Engineer: The target is a PhoU domain-containing protein from Dictyobacter, possibly just one domain of it: MAGSQVAVLRQQIESICFSMNRGLSGLASGTARHTFIVHKHMELQSAQEQLAHVIGDEKSIVTMCEIYERSVVDG

The starting nanobody, numbered sequentially along its chain, is: DVQLVESGGGLVQPGGSLRLSCAASGDISSFNNLGWYRQAPGKQRELVATILLGVLKIYADSVKGRFTISRDNAKNTVYLQMNSLRPEDTAVYYCNAVKKPSPTDYEDYWGQGTLVTVSS

Predicted starting complex, target first:
Amino acid sequence: MAGSQVAVLRQQIESICFSMNRGLSGLASGTARHTFIVHKHMELQSAQEQLAHVIGDEKSIVTMCEIYERSVVDG
Amino acid sequence: DVQLVESGGGLVQPGGSLRLSCAASGDISSFNNLGWYRQAPGKQRELVATILLGVLKIYADSVKGRFTISRDNAKNTVYLQMNSLRPEDTAVYYCNAVKKPSPTDYEDYWGQGTLVTVSS
């Protein structure tokens, strides 16, 4: 159960990071909008908090940062 | 409430560097976002860099590798180190802070801006 839940939450965080990177690259409109970024940050915060309930605060933050860095570098 | 004051803008030659500061008055311990936006004449305001959750640094593609955002929590100050500046970086740079008083509502704070001009 926890492993499957962690996998789902990791995929959710990855999707949010991908969406943010598309908005920053200008593919959505050529300029990122503040409201878009704020909403994406709130989505990410919610997913990170859910992950923290399963694996703890410190590990969840590290995991989120690793996912974001991979989405930028591998993209 | 919270007030944001930018400083550090000015005129610089291409390839030069500037460091912008954004000093916040008031309590910023609960801010979700601290970051920098810029607006060139005739263009929409765009994200330059932001810090999410106090840790995740997000940059616009056009500034990656050249700009670095950082935060000094003790001084309630956010910095933007701008290196290898180009004429297209010319803009008014705005500090932004977002405070979320509830899951469905947030408070949005902006400074008055500091002008950066990159010209020969």

Analyst: All structures and binding effects here are computed predictions, not measurements.

Engineer: How does a variant with L53Y and I58M, both in the binder's CDR2, fare?

Analyst: It comes out behind the starting design in the prediction. Leu53 rests against target Gln45 and Met64, and Ile58 against target Met20 and Tyr68. The variant has no reliable pose, so its contacts cannot tell us which change is responsible. The start remains our template.

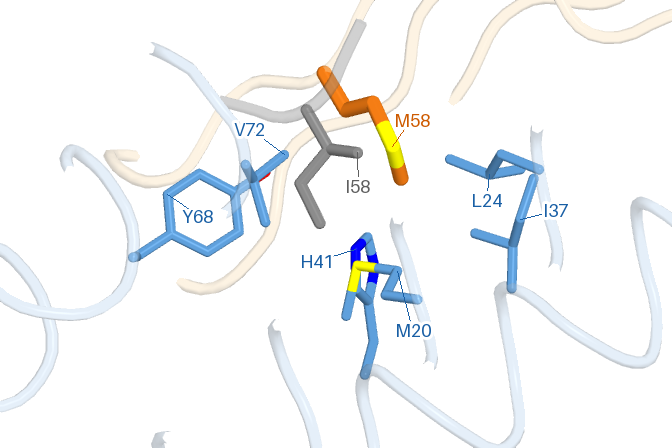
I58M near target Met20, Leu24 and Tyr68, with the old side chain gray, the new one orange and target residues blue. Only one of the repeated predictions is pictured each time, with dashes for its possible hydrogen bonds; the text follows the consensus of the predictions, so the two can differ.

Engineer: What about D108N, in CDR3?

Analyst: That falls far behind in the prediction. Asp108 lies against target His34 and hydrogen-bonds to it, whereas with asparagine the complex is uncertain. The two side chains are similar in shape, which suggests that the negative charge matters beside this histidine.

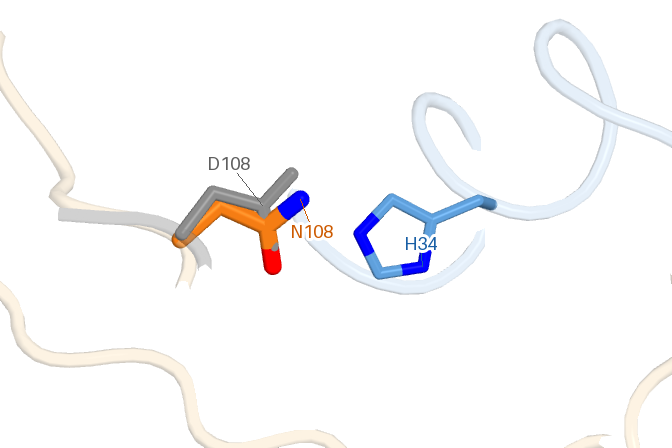
D108N beside target His34.

Engineer: And L56D, in CDR2?

Analyst: The prediction puts it far behind the template. Leu56 covers target Cys65 and Tyr68, and the aspartate variant finds no dependable placement. Burying a charge against that largely nonpolar patch is probably costly.

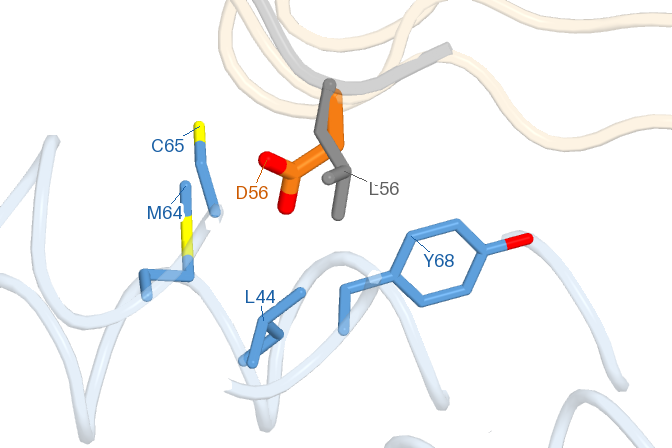
L56D, laid onto the earlier design's pose, near target Leu44, Met64, Cys65 and Tyr68.

Engineer: What does I58D do?

Analyst: It comes out behind in the prediction. Ile58's packing against target Met20 and Tyr68 gives way to a hydrogen bond from Asp58 to Tyr68. That bond apparently does not repay the lost hydrophobic contact.

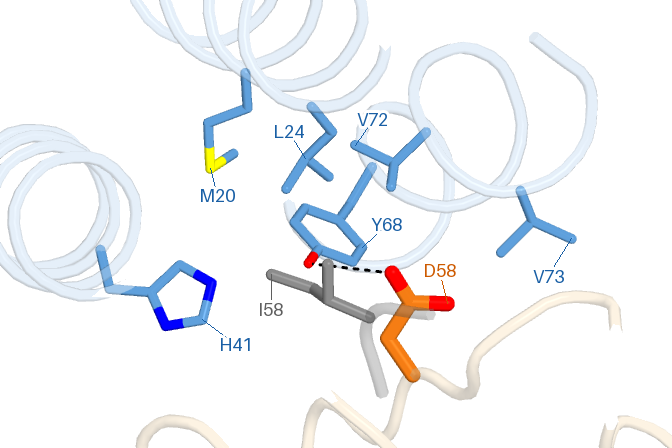
I58D among target Met20, Leu24 and Tyr68.

Engineer: Suppose we pair L53R with Y59D in CDR2.

Analyst: The pair trails the template in the prediction. Arg53 keeps leucine's contact with target Gln45 and hydrogen-bonds to Gln48, but leaves Met64. Binder Tyr59 only grazes target Leu24 and Tyr68, and Asp59 grazes just Tyr68. Lost nonpolar contact may be the cost, though either change could be responsible.

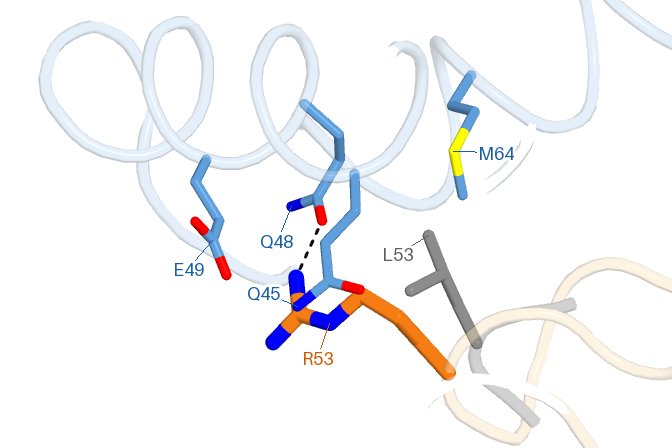
L53R near target Gln45, Gln48, Glu49 and Met64.

Engineer: How do K100T and D108H do together in CDR3?

Analyst: They land far behind in the prediction. In the template, Lys100 leans on target Met42 and Asp108 bonds to target His34; the variant's pose is too uncertain to read. Losing the aspartate could be enough, given D108N, but the threonine's share is unknown.

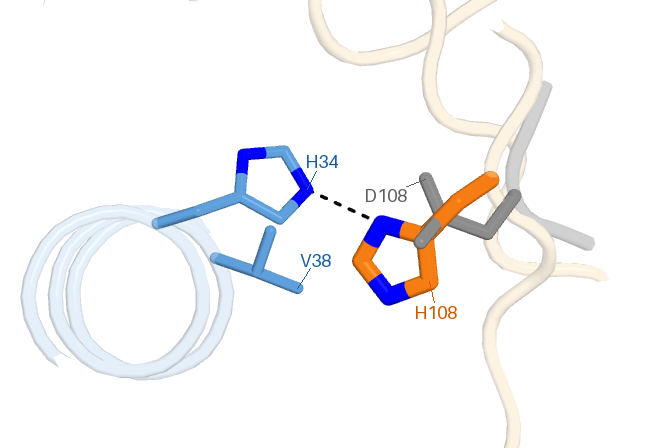
D108H near target His34 and Val38.

Engineer: What happens with N33L, in CDR1?

Analyst: This variant comes out ahead in the prediction and becomes the template. Asn33 touches target His41 and hydrogen-bonds to it. Leu33 gives up the bond but packs against both His41 and Val38, so a hydrophobic side chain seems to suit this stretch of helix.

Elsewhere, binder Thr50 picks up a hydrogen bond to His41, and binder Gln44 one to the backbone of target Gly30. Binder Asn32 settles against target Gln45, while Leu53 loses touch with target Met64.

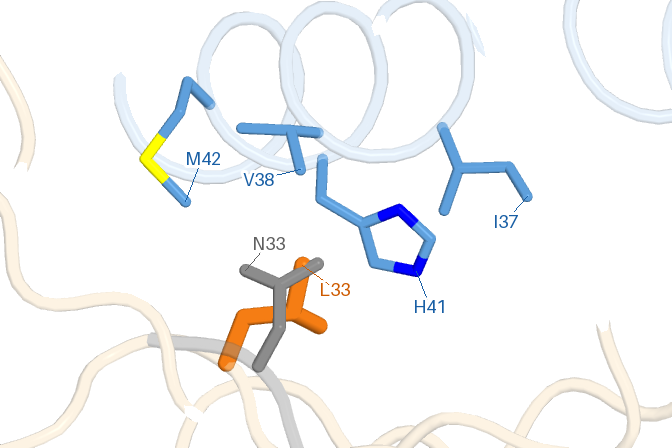
N33L near target Ile37, Val38, His41 and Met42.

Engineer: From there, what about L33M with L53V?

Analyst: In the prediction they come out ahead, and both enter the template. Met33 keeps target Val38 and His41 and also reaches Ile37. Where Leu53 touches only target Gln45, Val53 adds Leu44, Met64 and a backbone hydrogen bond to His41. Binder Leu52 gains target Met20 and Ile37, although the Asn32 and Thr50 hydrogen bonds disappear, as does binder Leu47's contact with Ile37.

Flexible methionine and compact valine may let the loops fit the helices more closely, but neither can be credited alone.

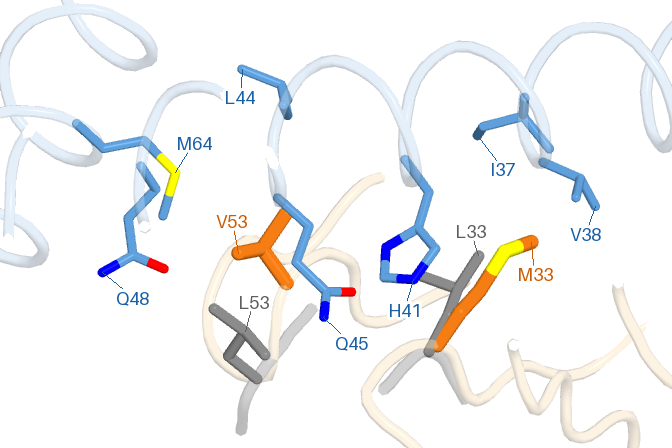
L53V and L33M with target Ile37, Val38, His41, Leu44, Gln45 and Met64.

Engineer: How does D108L fare?

Analyst: It ends up far behind in the prediction, with no trustworthy pose. Leucine is roughly aspartate's size but can neither carry a charge nor hydrogen-bond to target His34, so filling the space seems insufficient.

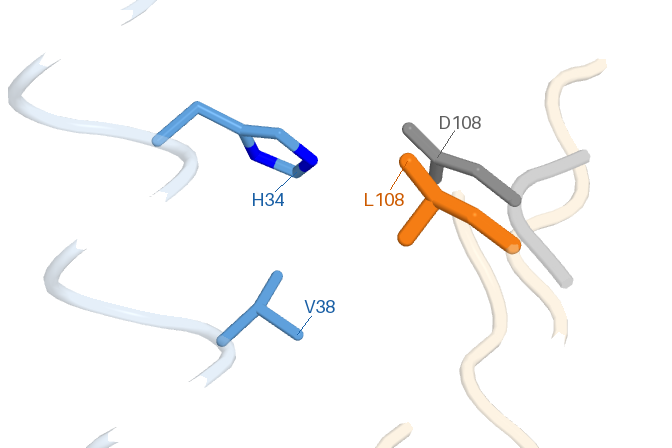
D108L beside target His34 and Val38.

Engineer: And V53N with V55F, in CDR2?

Analyst: The prediction leaves that variant far behind. Asn53 keeps target Gln45 and bonds to Gln48, but loses Leu44, Met64 and the backbone bond to His41. Val55 touches target Ile61 and Cys65, while the larger Phe55 touches only Ile61. Binder Asn32 regains its bond to Gln45, and Leu52 loses target Ile37. Thinner hydrophobic packing is a plausible cause, with both changes implicated.

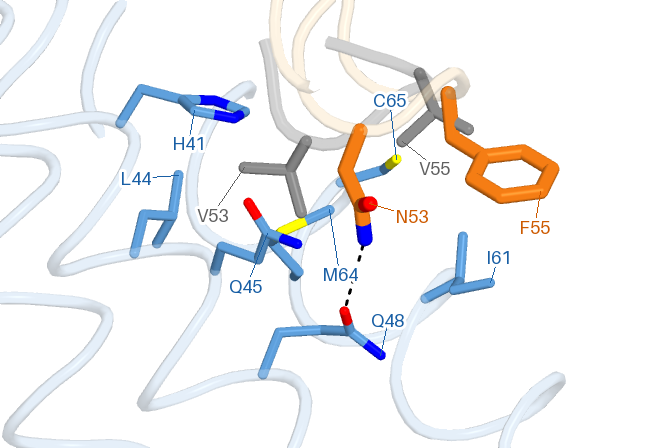
V53N and V55F near target Leu44, Gln45, Gln48, Ile61, Met64 and Cys65.

Engineer: What if CDR2 takes T50W and V53I?

Analyst: That comes out behind in the prediction. Thr50 only brushes target Ile37, whereas Trp50 presses against His34, Ile37 and Val38. Ile53 keeps valine's packing partners, but touches target His41 without the backbone bond. Binder Asn32 gains a backbone bond to His41, Leu47 and Ile58 gain packing, and Leu52 loses Ile37. The added bulk may strain the fit, but the contacts do not clearly explain the result.

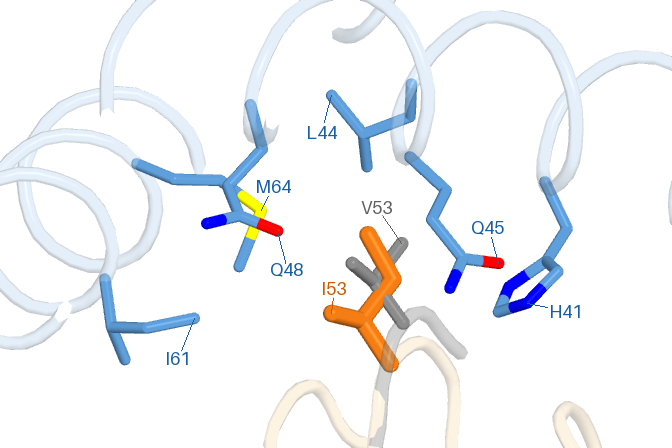
V53I near target His41, Leu44, Gln45 and Met64.

Engineer: What about D108M?

Analyst: It finishes far behind the template in the prediction, and its placement is unresolved. Methionine is flexible, but that apparently cannot replace aspartate's charged hydrogen bond to target His34.

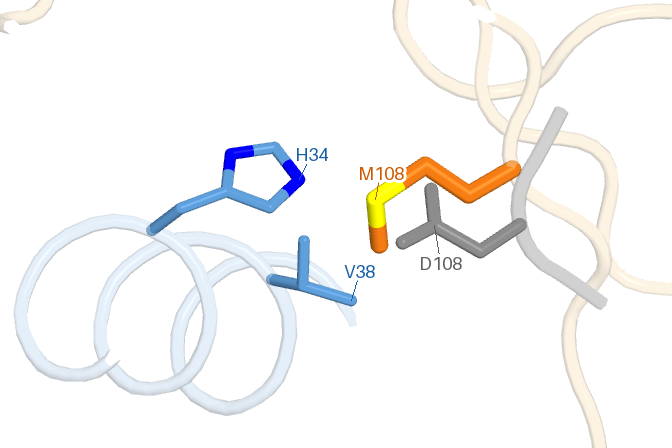
D108M next to target His34 and Val38.

Engineer: How does I58M do alongside P101L in CDR3?

Analyst: This pair comes out ahead in the prediction, and both changes carry forward. In the template, Ile58 touches target Tyr68; Met58 instead lies against Met20 and Leu24. Binder Lys57 gains a backbone hydrogen bond to Tyr68, while Leu52 loses target Ile37. Neither Pro101 nor Leu101 makes lasting contact with the target.

Methionine plausibly suits that hydrophobic patch, but removing proline could also alter the CDR3 loop. I58M also appears in the first variant, which falls behind, so its accompanying change or the template seems to matter.

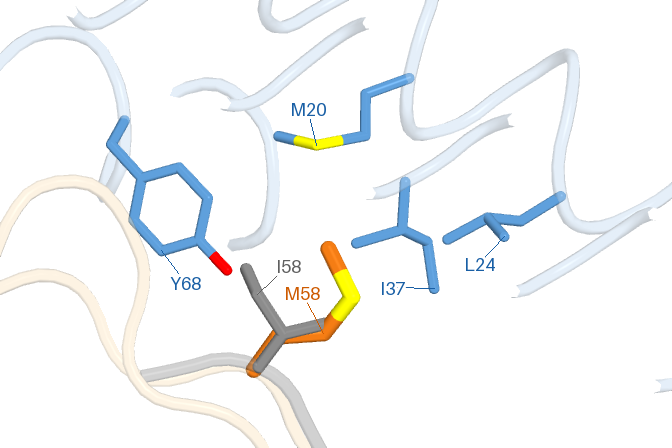
I58M among target Met20, Leu24, Ile37 and Tyr68.

Engineer: What does K100R do?

Analyst: It comes out about level in the prediction, so the template keeps lysine. Arg100 retains the contact with target Met42, adds Gln45 and forms a salt bridge with Glu49. The cost of shedding water and restraining a long side chain may offset those gains.

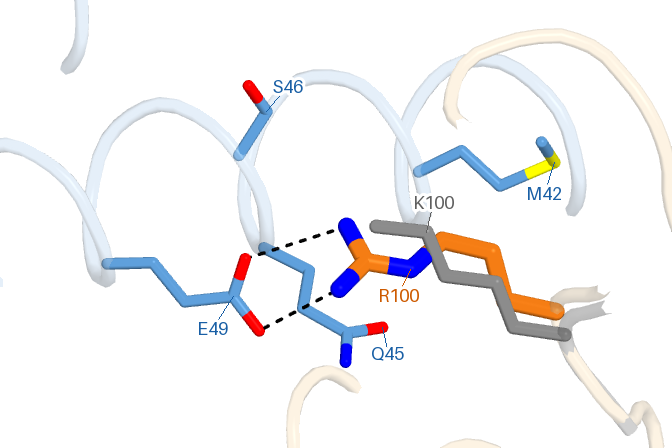
K100R near target Met42, Gln45 and Glu49.

Engineer: And V98A, in CDR3?

Analyst: Alanine comes out behind in the prediction. Val98 sits against target Val38, while Ala98 holds no stable contact. Removing two methyl groups probably leaves a gap in the packing.

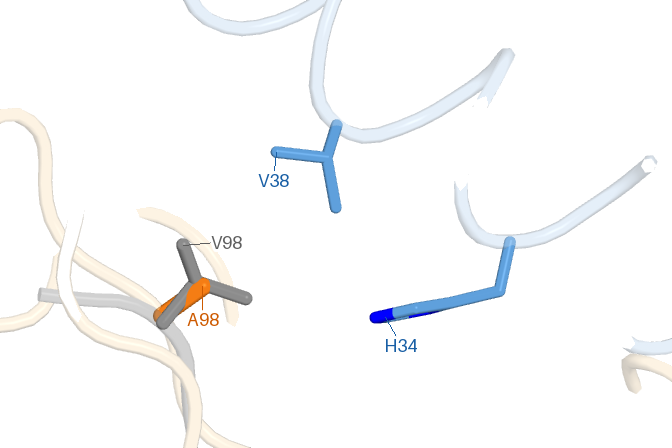
V98A near target His34 and Val38.

Engineer: What about combining M33I and D108N?

Analyst: The combination drops far behind in the prediction. Ile33 keeps target Val38 and His41 but loses Ile37, which binder Leu47 picks up. Binder Asn32 trades packing on target Gln45 for a hydrogen bond. Asn108 still touches and hydrogen-bonds to target His34, as aspartate does. Together with the earlier D108N result, this suggests the bond is not enough without the charge, although M33I may contribute.

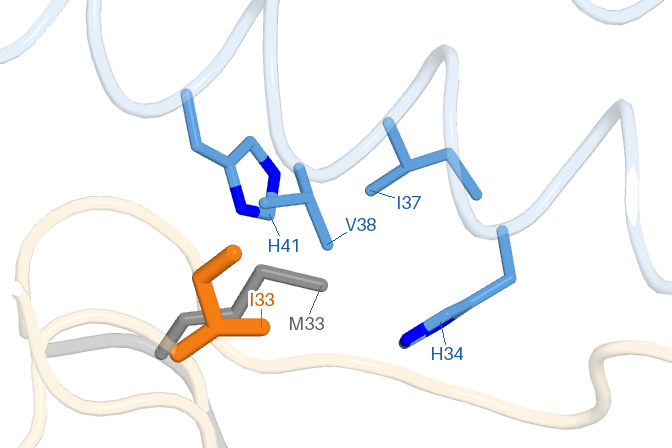
M33I near target Ile37, Val38 and His41.

Engineer: How does N32S, in CDR1, compare?

Analyst: The prediction has it roughly even, and the template keeps asparagine. Asn32 rests on target Gln45, whereas Ser32 hydrogen-bonds to Gln45 and His41. The new bonds may merely replace bonds to water.

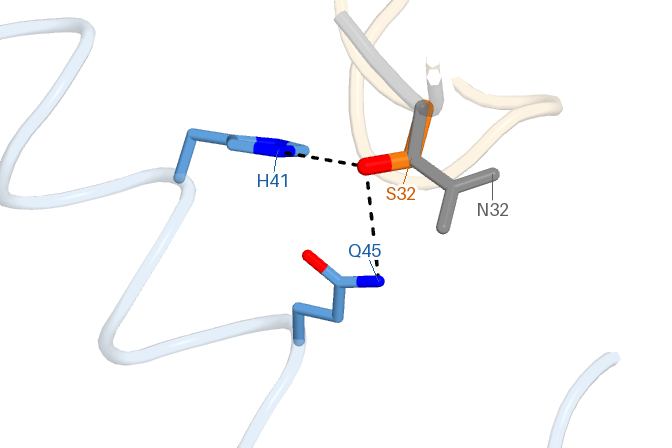
N32S beside target His41 and Gln45.

Engineer: Which design is best overall?

Analyst: The template carrying N33M, L53V, I58M and P101L comes out far ahead of the start in the prediction, with a confidently modelled interface. Its sequence is: DVQLVESGGGLVQPGGSLRLSCAASGDISSFNMLGWYRQAPGKQRELVATILVGVLKMYADSVKGRFTISRDNAKNTVYLQMNSLRPEDTAVYYCNAVKKLSPTDYEDYWGQGTLVTVSS

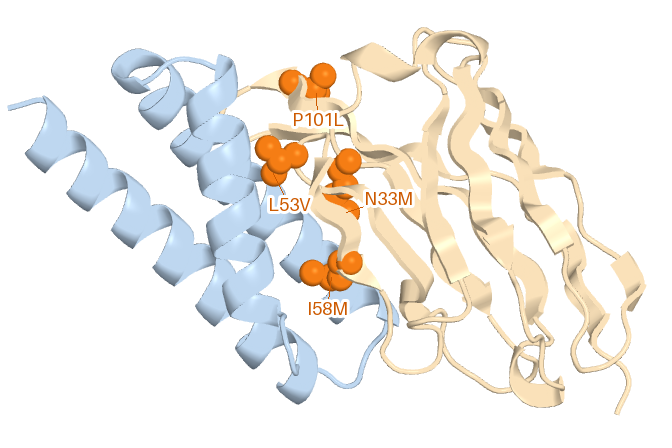
The whole final complex, with the target pale blue, the binder pale orange and side chains that differ from the start as orange spheres.

Engineer: What does this target want from a binder?

Analyst: The predictions favor hydrophobic packing along its helices, plus aspartate at binder position 108 facing target His34. Every variant replacing that aspartate falls far behind. Binder Tyr37 and Trp110 also surround the histidine, though neither is varied.

On the binder, they favor a hydrophobic residue at 33, such as methionine against target Ile37, Val38 and His41, and valine over alanine at 98. In CDR2, the best design has compact Val53 against target Leu44, Gln45 and Met64, Val55 against Ile61, Leu56 against Met64, Cys65 and Tyr68, and Met58 against Met20 and Leu24. The support for Met33, Val53, Val55 and Met58 comes from paired changes.

The predictions argue against aspartate at 56 or 58 and, less certainly, against polar or bulkier residues at 53 and large aromatics at 50 or 55. Binder positions 32 and 100 tolerate serine and arginine respectively, but the extra polar contacts there bring no clear gain in predicted binding.